The target is cytochrome c from Alphaproteobacteria.

Target sequence: MIKSAISFAALAMSFAGAVMASEAALERGASIYAEACASCHGADLSGEPDWQQRGADGRLPAPPHDETGHTWHHPDPILMAIIVHGTAAVVGGGYESNMPGFGEKYSDEELWDVLSWIKSQWPEDIRARQAEITQQAAP

Starting binder sequence: SEEALRLRLSIIEIYKRLFKGSDHGDLFARFFDALEDALENGGPSEEIEELFAELEEALEDEEDADDAWQFMSEMFRANIRRR

In silico complex, binder last:
Amino acid sequence: MIKSAISFAALAMSFAGAVMASEAALERGASIYAEACASCHGADLSGEPDWQQRGADGRLPAPPHDETGHTWHHPDPILMAIIVHGTAAVVGGGYESNMPGFGEKYSDEELWDVLSWIKSQWPEDIRARQAEITQQAAP
Amino acid sequence: SEEALRLRLSIIEIYKRLFKGSDHGDLFARFFDALEDALENGGPSEEIEELFAELEEALEDEEDADDAWQFMSEMFRANIRRR
């Protein structure tokens, strides 16, 4: 019912609820995910084994990006900061992480498409809950 | 660097808004304010350590461990406690 194809930055927060990304944006996001993300997070978004436990090097394995992980627990601007800058840069203080930043290889729009594609793989109720989290964190 | 500090401060402000209405909102707000101050002006203090310990205890019984809190606790440990 609410499948509005808003193709511009005219997408306002007042419409932000369940508005879906365009087909082209999702196709680009899927392509970049396969190229840059799937080797660690899994082509099926299932992450690495024992992802909640630090390895011998003290680093966390790649978490799932599906509903069984914790990606959807974070608001969009946090997820984008991690994708663009990498976890070590975001946390600071010499924190070691296997999650690099991608902002030098991909544009912000391209990386938003990756996040949009990841969200499209979630059950609808999980997507809605994460949208609420994003709204609660908004200025 | 200056950019890195601005990034971390902006992230803290996002989480301050996220936790504002939560069960421990006042405690979170005090902790995040102390974290911003420590990042900008340096050094741990007895106050931020006490606030962190209170939050850890308050959240210990929650089976759904707040992953947003876990992320912020890593920032605190890496920048303030582990210097």
């Amino acid at each position: 019912m609410i499948k509005s194809a808003i193709s511009f930055a005219a997408l306002a927060m007042s419409f932000a609820g369940a508005v879906m990304a365009s087909e082209a944006a999702l196709e680009r996001g899927a392509s970049i995910y396969a190229e840059a993300c799937a080797s660690c997070h899994g082509a099926d978004l299932s992450g690495e084994p024992d992802w909640q436990q630090r390895g011998a090097d003290g680093r966390l394995p790649a978490p799932p990006h599906d509903e069984t992980g914790h990606t959807w627990h974070h608001p969009d601007p946090i997820l984008m900061a991690i994708i663009v800058h990498g976890t070590a840069a975001v946390v600071g203080g010499g924190y070691e992480s296997n999650m690099p930043g991608f902002g030098e290889k991909y544009s912000d729009e391209e990386l938003w498409d990756v996040l949009s594609w990841i969200k499209s793989q979630w059950p609808e109720d999980i997507r809605a809950r994460q949208a609420e989290i994003t709204q609660q964190a908004a200025p | 660097s200056e950019e890195a500090l601005r990034l971390r401060l902006s992230i803290i402000e996002i989480y301050k808004r996220l936790f504002k209405g939560s069960d421990h909102g006042d405690l979170f707000a005090r902790f995040f304010d102390a974290l911003e101050d420590a990042l900008e002006n340096g050094g741990p203090s007895e106050e931020i350590e006490e606030l962190f310990a209170e939050l850890e205890e308050a959240l210990e019984d929650e089976e759904d461990a707040d992953d947003a809190w876990q992320f912020m606790s890593e920032m605190f440990r890496a920048n303030i406690r582990r210097r």

All structures and binding effects described here, however plausible, are computed rather than measured.

## Design 1

Arg17Tyr replaces a binder arginine that hydrogen-bonds to the backbone of target Ala137, and Ala68His an alanine grazing target His74. Together they are predicted to weaken the interaction greatly. His68 gains a hydrogen bond to the target's His73 backbone, but Tyr17 only packs, and binder Tyr15 loses its bond to target His74. These losses may outweigh the gain. The starting binder remains the current lead.

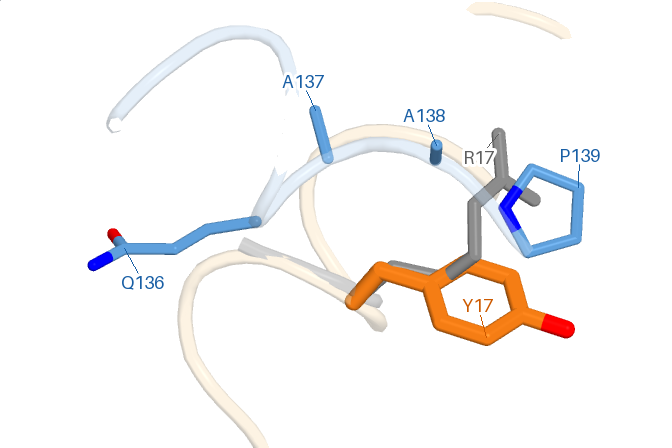
Arg17Tyr beside target Gln136 to Pro139, with the old side chain gray, the new one orange and target residues blue. These views use one predicted model apiece and draw its polar contacts as dashes; the text counts only contacts that most of the models share.

## Design 2

Glu13Asn and Gly43Thr alter binder positions without steady target contacts. In the model, the variant looks neither better nor worse than the current lead, which stays. Neither new residue engages the target, which likely explains the tolerance.

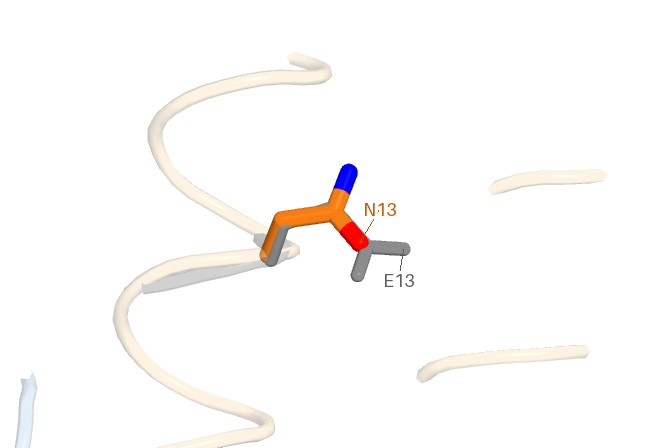
Glu13Asn, with no target residue near enough to draw.

## Design 3

Ile11Leu and Tyr15Met change two residues resting on target Ile78; Ile11 also touches target Val90, and Tyr15 hydrogen-bonds to target His74. The predicted verdict is an impaired binder. Leu11 adds contact with target Ala81, but methionine cannot replace the tyrosine's hydrogen bond, one possible cost.

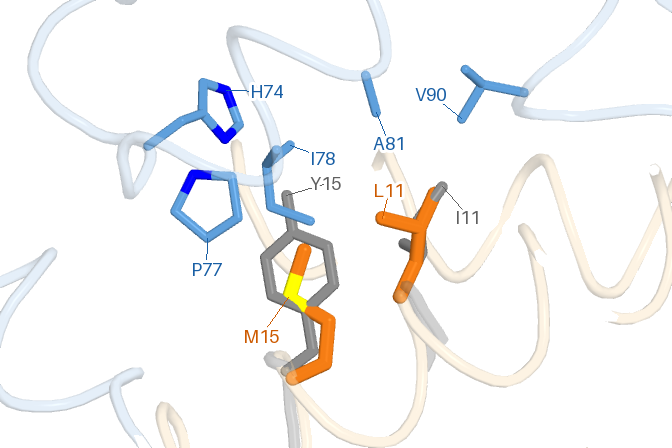
Ile11Leu and Tyr15Met with target His74, Ile78 and Val90.

## Design 4

Leu7Met alters a contact with target His85 and Val90, while Glu74Lys reverses a charge paired with target Arg54. The variant is expected to bind about as strongly and is not kept. Met7 preserves the packing, and Lys74 lies against target Val91 and Tyr95, suggesting that the salt bridge is dispensable.

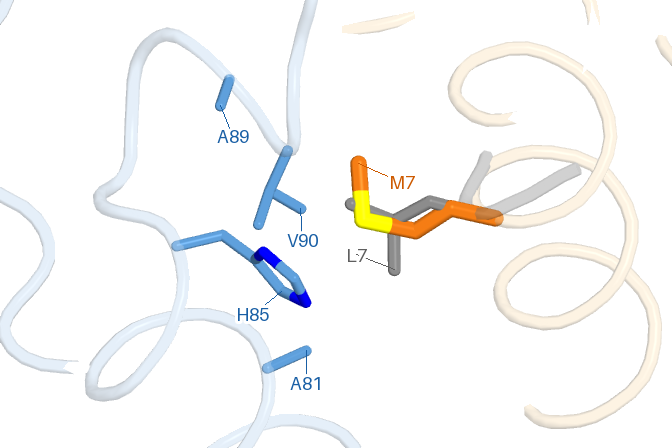
Leu7Met with target His85, Ala89 and Val90.

## Design 5

Ile14Tyr and Leu18Met replace residues touching target Pro77 and Ile78, and target Ile133, respectively. The pair leaves the predicted interaction essentially alone, and the current lead stays. Both retain their partners, and Tyr14 also reaches target Ala137. New hydrogen bonds nearby bring no evident benefit.

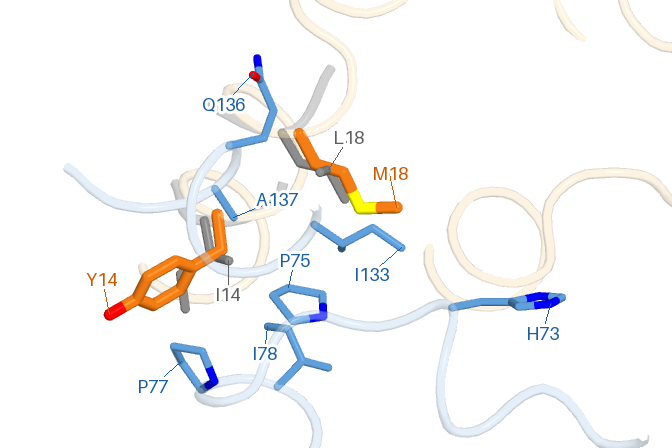
Ile14Tyr and Leu18Met with target Pro77, Ile78, Ile133 and Ala137.

## Design 6

Leu7Tyr enlarges the residue on target His85 and Val90. Arg8Thr shortens one that touches target Gly92 and hydrogen-bonds to the target's Ala89 backbone. The modelled variant looks like a much worse binder. Tyr7 keeps its contacts, whereas Thr8 has no steady partner, making the arginine's loss the likelier cause.

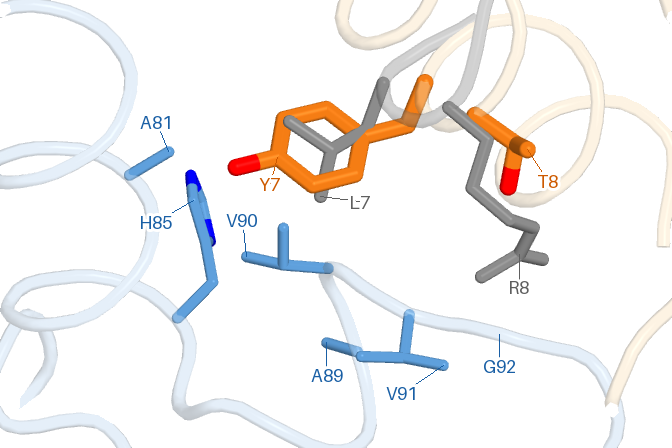
Leu7Tyr and Arg8Thr with target His85 and Ala89 to Gly92.

## Design 7

Leu7Lys puts a charge where leucine meets target His85 and Val90, and Ala78Asn enlarges a residue against target Gly93. The computed verdict is impaired binding. Asn78 gains contacts with target Val91 and Tyr95. Lys7 hydrogen-bonds to His85 but leaves Val90, perhaps giving up useful nonpolar burial.

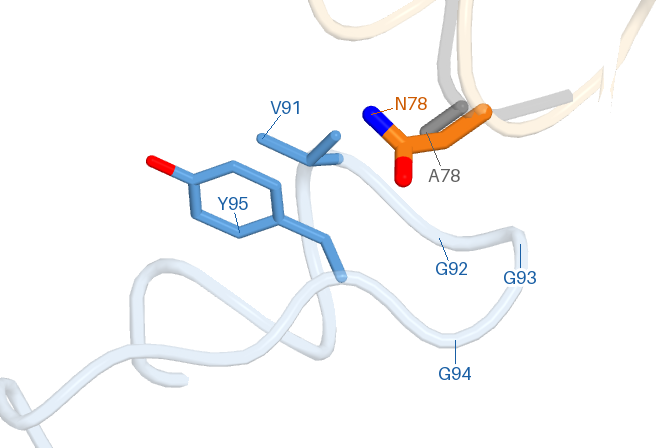
Ala78Asn with target Val91 to Tyr95.

## Design 8

Arg8Ala and Leu18Ala trim the side chains that reach the target's Ala89 backbone and Ile133, respectively. The variant is predicted to bind far less strongly. Ala8 loses steady contact, and Ala18 only skims target Gln136 and Ala137. Both appear too short for their sites.

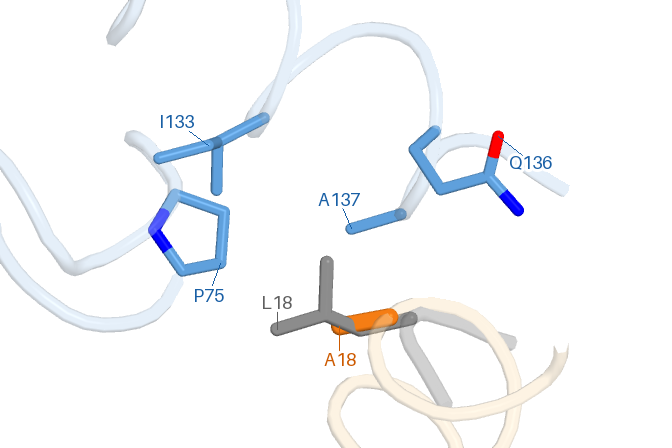
Leu18Ala with target Ile133, Gln136 and Ala137.

## Design 9

Ile11Val shrinks a residue on target Ile78 and Val90, while Leu18Tyr enlarges the one on target Ile133. The mutations strengthen the predicted interaction, and this design becomes the current lead. Val11 keeps only Ile78. Tyr18 spreads over target Ile133, Gln136 and Ala137, with a backbone hydrogen bond to Gln136. That broader coverage plausibly drives the gain, although neither mutation is tested alone.

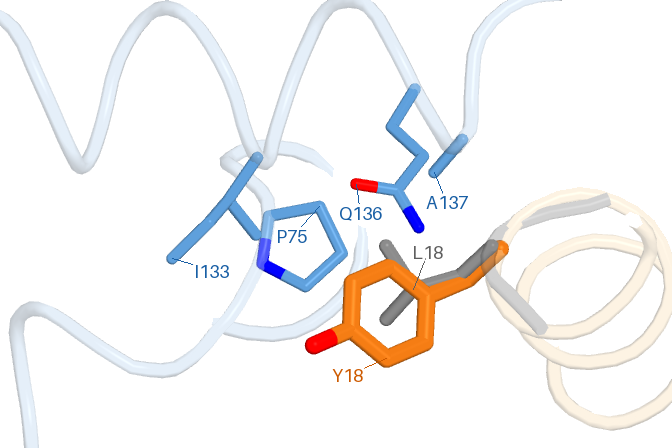
Leu18Tyr with target Pro75, Ile133, Gln136 and Ala137.

## Design 10

Asp64Glu lengthens a residue with no steady target contact, and Glu74Met removes the partner of target Arg54. The prediction looks level with the current lead, which stays. Glu64 remains unengaged, while Met74 rests on target Val91 and Tyr95. As with lysine, packing by a long side chain seems sufficient at binder position 74.

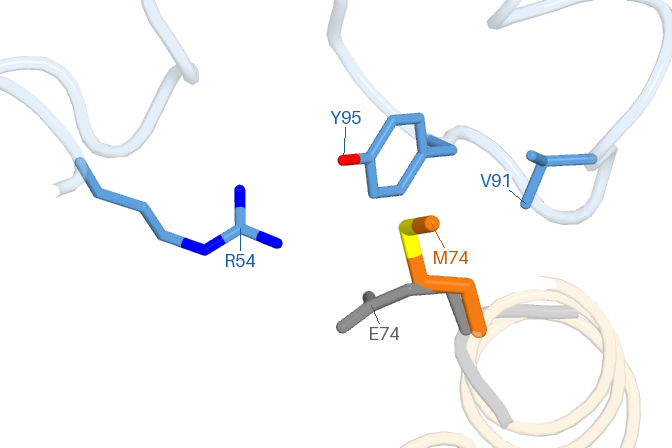
Glu74Met with target Arg54, Val91 and Tyr95.

## Design 11

Asp67Ala removes a group that touches target His70 and hydrogen-bonds to target His73. Asn79Gln lengthens a residue bonded to the target backbone at Val91 and Gly93. The predicted verdict is a severely impaired binder. Ala67 retains only packing on His73, and Gln79 only packing on Val91. Glutamine may be too long for the backbone bonds, though binder Arg8 and Tyr15 also lose hydrogen bonds.

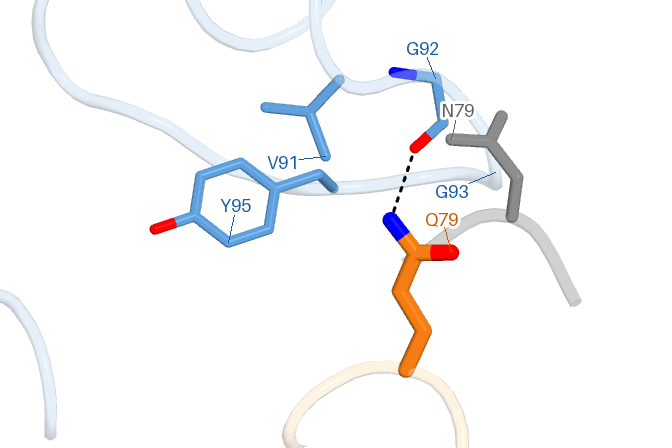
Asn79Gln with target Val91, Gly93 and Tyr95, the old binder laid onto the new pose.

## Design 12

Asp67Ile makes the contact with target His70 and His73 nonpolar, and Phe71Pro removes a ring lying on target Ile82, Val90 and Val91. The variant is expected to bind more strongly and becomes the current lead. Ile67 packs on both histidines, Pro71 meets target His74, and binder Asp64 now hydrogen-bonds to His73. The pair may seat this helix better against the histidines. The gain comes despite losing the ring's contacts and binder Tyr15's hydrogen bond, so neither appears essential.

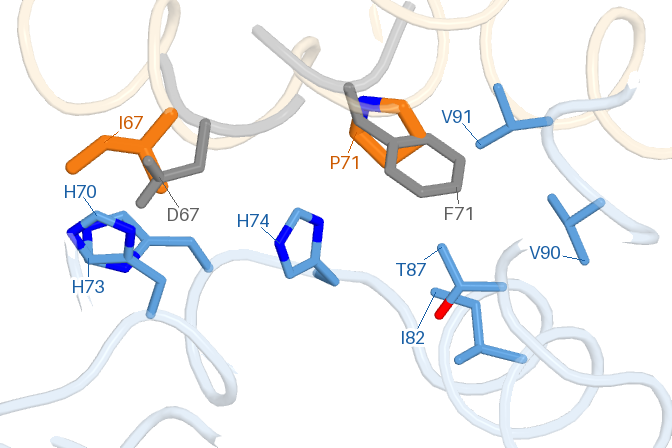
Asp67Ile and Phe71Pro with target His70, His73, His74, Ile82, Val90 and Val91.

## Design 13

Arg17Asn shortens the residue bonded to the target's Ala137 backbone, and Arg81Ile changes a loop position without steady contact. Together they sharply weaken the predicted interaction. Asn17 touches target Ala137 and Ala138 without the bond, probably for lack of reach. Binder Arg8 and Asp64 lose hydrogen bonds too.

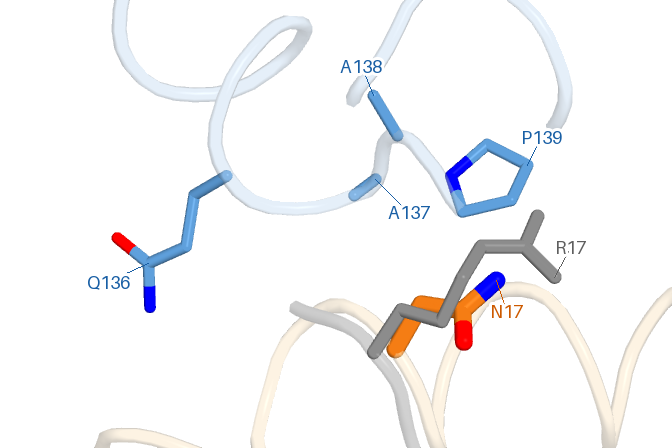
Arg17Asn with target Gln136 to Pro139.

## Design 14

Gln70Glu and Met75Ile alter residues that brush target His70, and target Val90 and Val91, respectively. The modelled variant looks far worse than the current lead. Glu70 has no steady contact, and Ile75 packs on Val91. These small changes explain little, but binder Arg8 and Asp64 lose hydrogen bonds, hinting at a shifted fit.

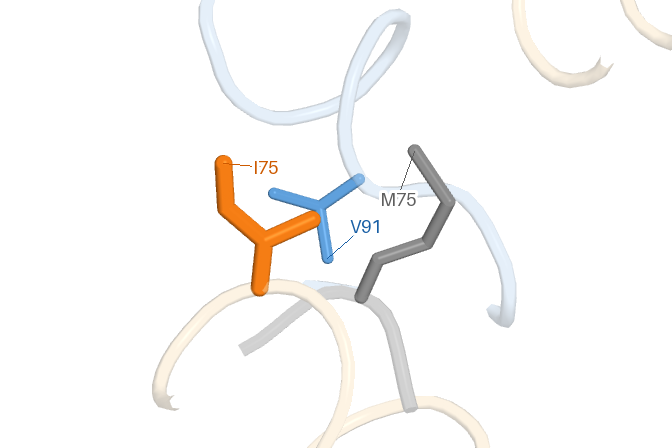
Met75Ile with target Val91, the old binder laid onto the new pose.

## Design 15

Ile14Tyr enlarges the residue on target Pro77 and Ile78, and Pro71Arg replaces the proline against target His74. The computed verdict is greatly impaired binding. The model cannot place this binder reliably, so its contacts are unknown. Tyr14 is tolerated in Design 5, which casts suspicion on the long, charged Arg71, although the surrounding sequence differs.

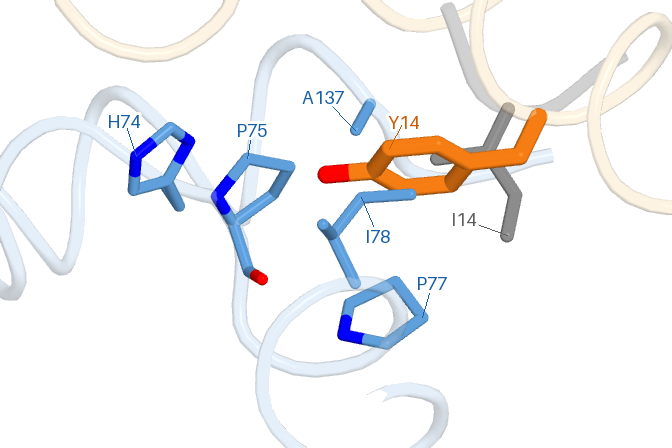
Ile14Tyr with target Pro77, Ile78 and Ala137, the variant laid onto the earlier design's pose.

## Design 16

Arg17His replaces the hydrogen-bond donor to target Ala137. Asp64Asn neutralizes a residue that now bonds to target His73 and forms a salt bridge with target Arg129. The variant is predicted to bind much less strongly. His17 packs without the backbone bond, and Asn64 disengages, suggesting that the arginine's reach, the aspartate's charge or both matter.

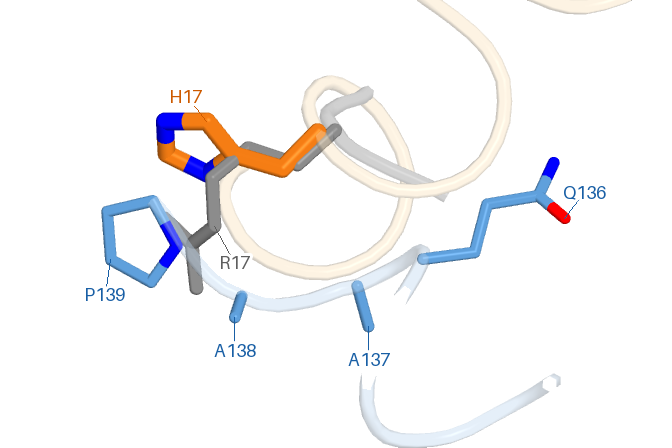
Arg17His with target Gln136 to Pro139.

## Design 17

Ile14Val trims the contact with target Pro77 and Ile78, while Met75Tyr puts a ring where methionine grazes target Val90 and Val91. The pair greatly weakens the predicted interaction. No dependable binding arrangement emerges, so poorer filling at position 14 and crowding at 75 remain conjectures.

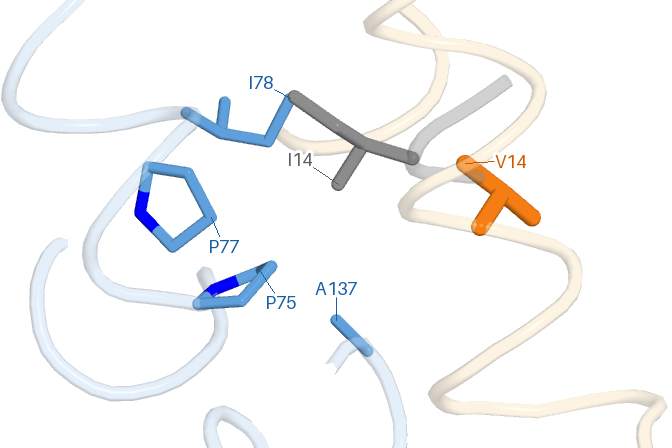
Ile14Val with target Pro77 and Ile78, the variant laid onto the earlier design's pose.

## Design 18

Ile14Thr introduces a hydroxyl against target Pro77 and Ile78, and Glu40Lys reverses a charge away from the interface. The variant looks like a much poorer binder in the model. Thr14 keeps both partners, but a smaller, more polar side chain probably covers this hydrophobic patch less well. Lys40 remains unengaged.

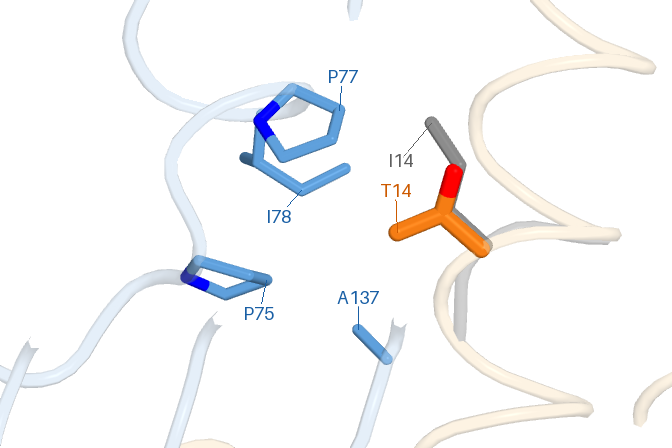
Ile14Thr with target Pro75, Pro77, Ile78 and Ala137.

## Design 19

Leu7Val shortens a residue touching target His85, Ala89 and Val90, and Asp64Arg reverses the charge facing target His73 and Arg129. The predicted verdict is a heavily impaired binder. Val7 loses Ala89, and Arg64 bonds to target Gln136 instead of its former partners, possibly repelled by Arg129.

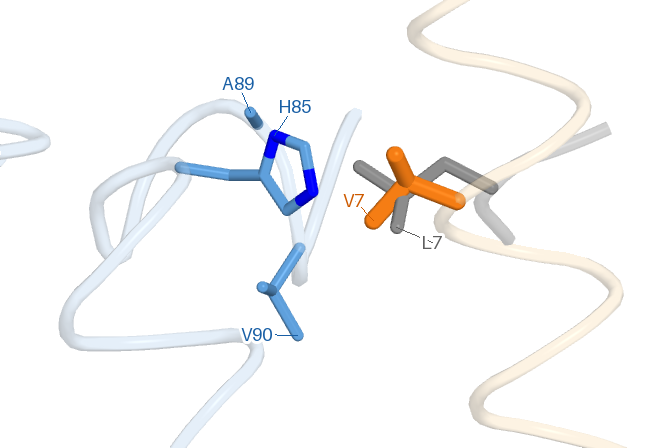
Leu7Val with target His85, Ala89 and Val90.

## What the predictions favor

Design 12 is the best overall, carrying Ile11Val, Leu18Tyr, Asp67Ile and Phe71Pro. It is predicted to bind far better than the starting binder, with a confidently modelled interface.

Final binder sequence: SEEALRLRLSVIEIYKRYFKGSDHGDLFARFFDALEDALENGGPSEEIEELFAELEEALEDEEDADIAWQPMSEMFRANIRRR

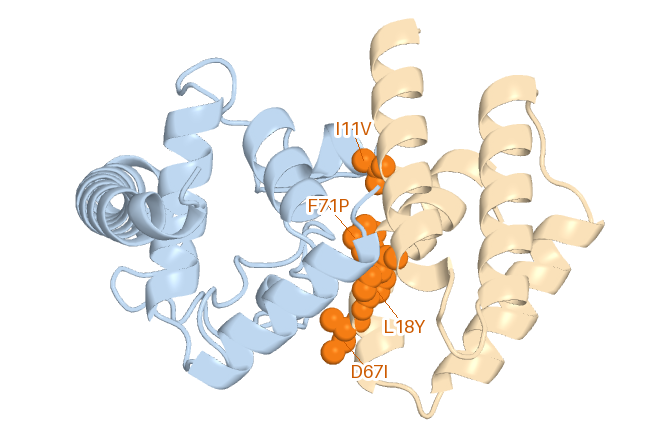
The final complex, with the target pale blue, the binder pale orange and side chains that differ from the start as orange spheres.

Because mutations come in pairs, individual preferences are inferences. On the binder's first helix, the predictions favor leucine or methionine at 7, valine at 11 and a sizeable hydrophobic residue at 14, covering target Pro77, Ile78 and Val90. Tyrosine at 18 suits the surface from target Ile133 to Ala137. Arginines at 8 and 17 supply the reach to bond with the target backbone at Ala89 and Ala137.

On the fourth helix, they favor Ile67 and Pro71 against the target's histidines, an acidic Asp64 beside target His73 and Arg129, and Asn79 for the target backbone at Val91 and Gly93. Binder position 74 accepts glutamate, lysine or methionine.

The predictions argue against replacing either anchoring arginine, shrinking binder positions 14 or 18, lengthening Asn79, or placing positive charge at 7, 64 or 71. Binder Met75 is also best left alone, since both variants that replace it fare poorly despite its light contact.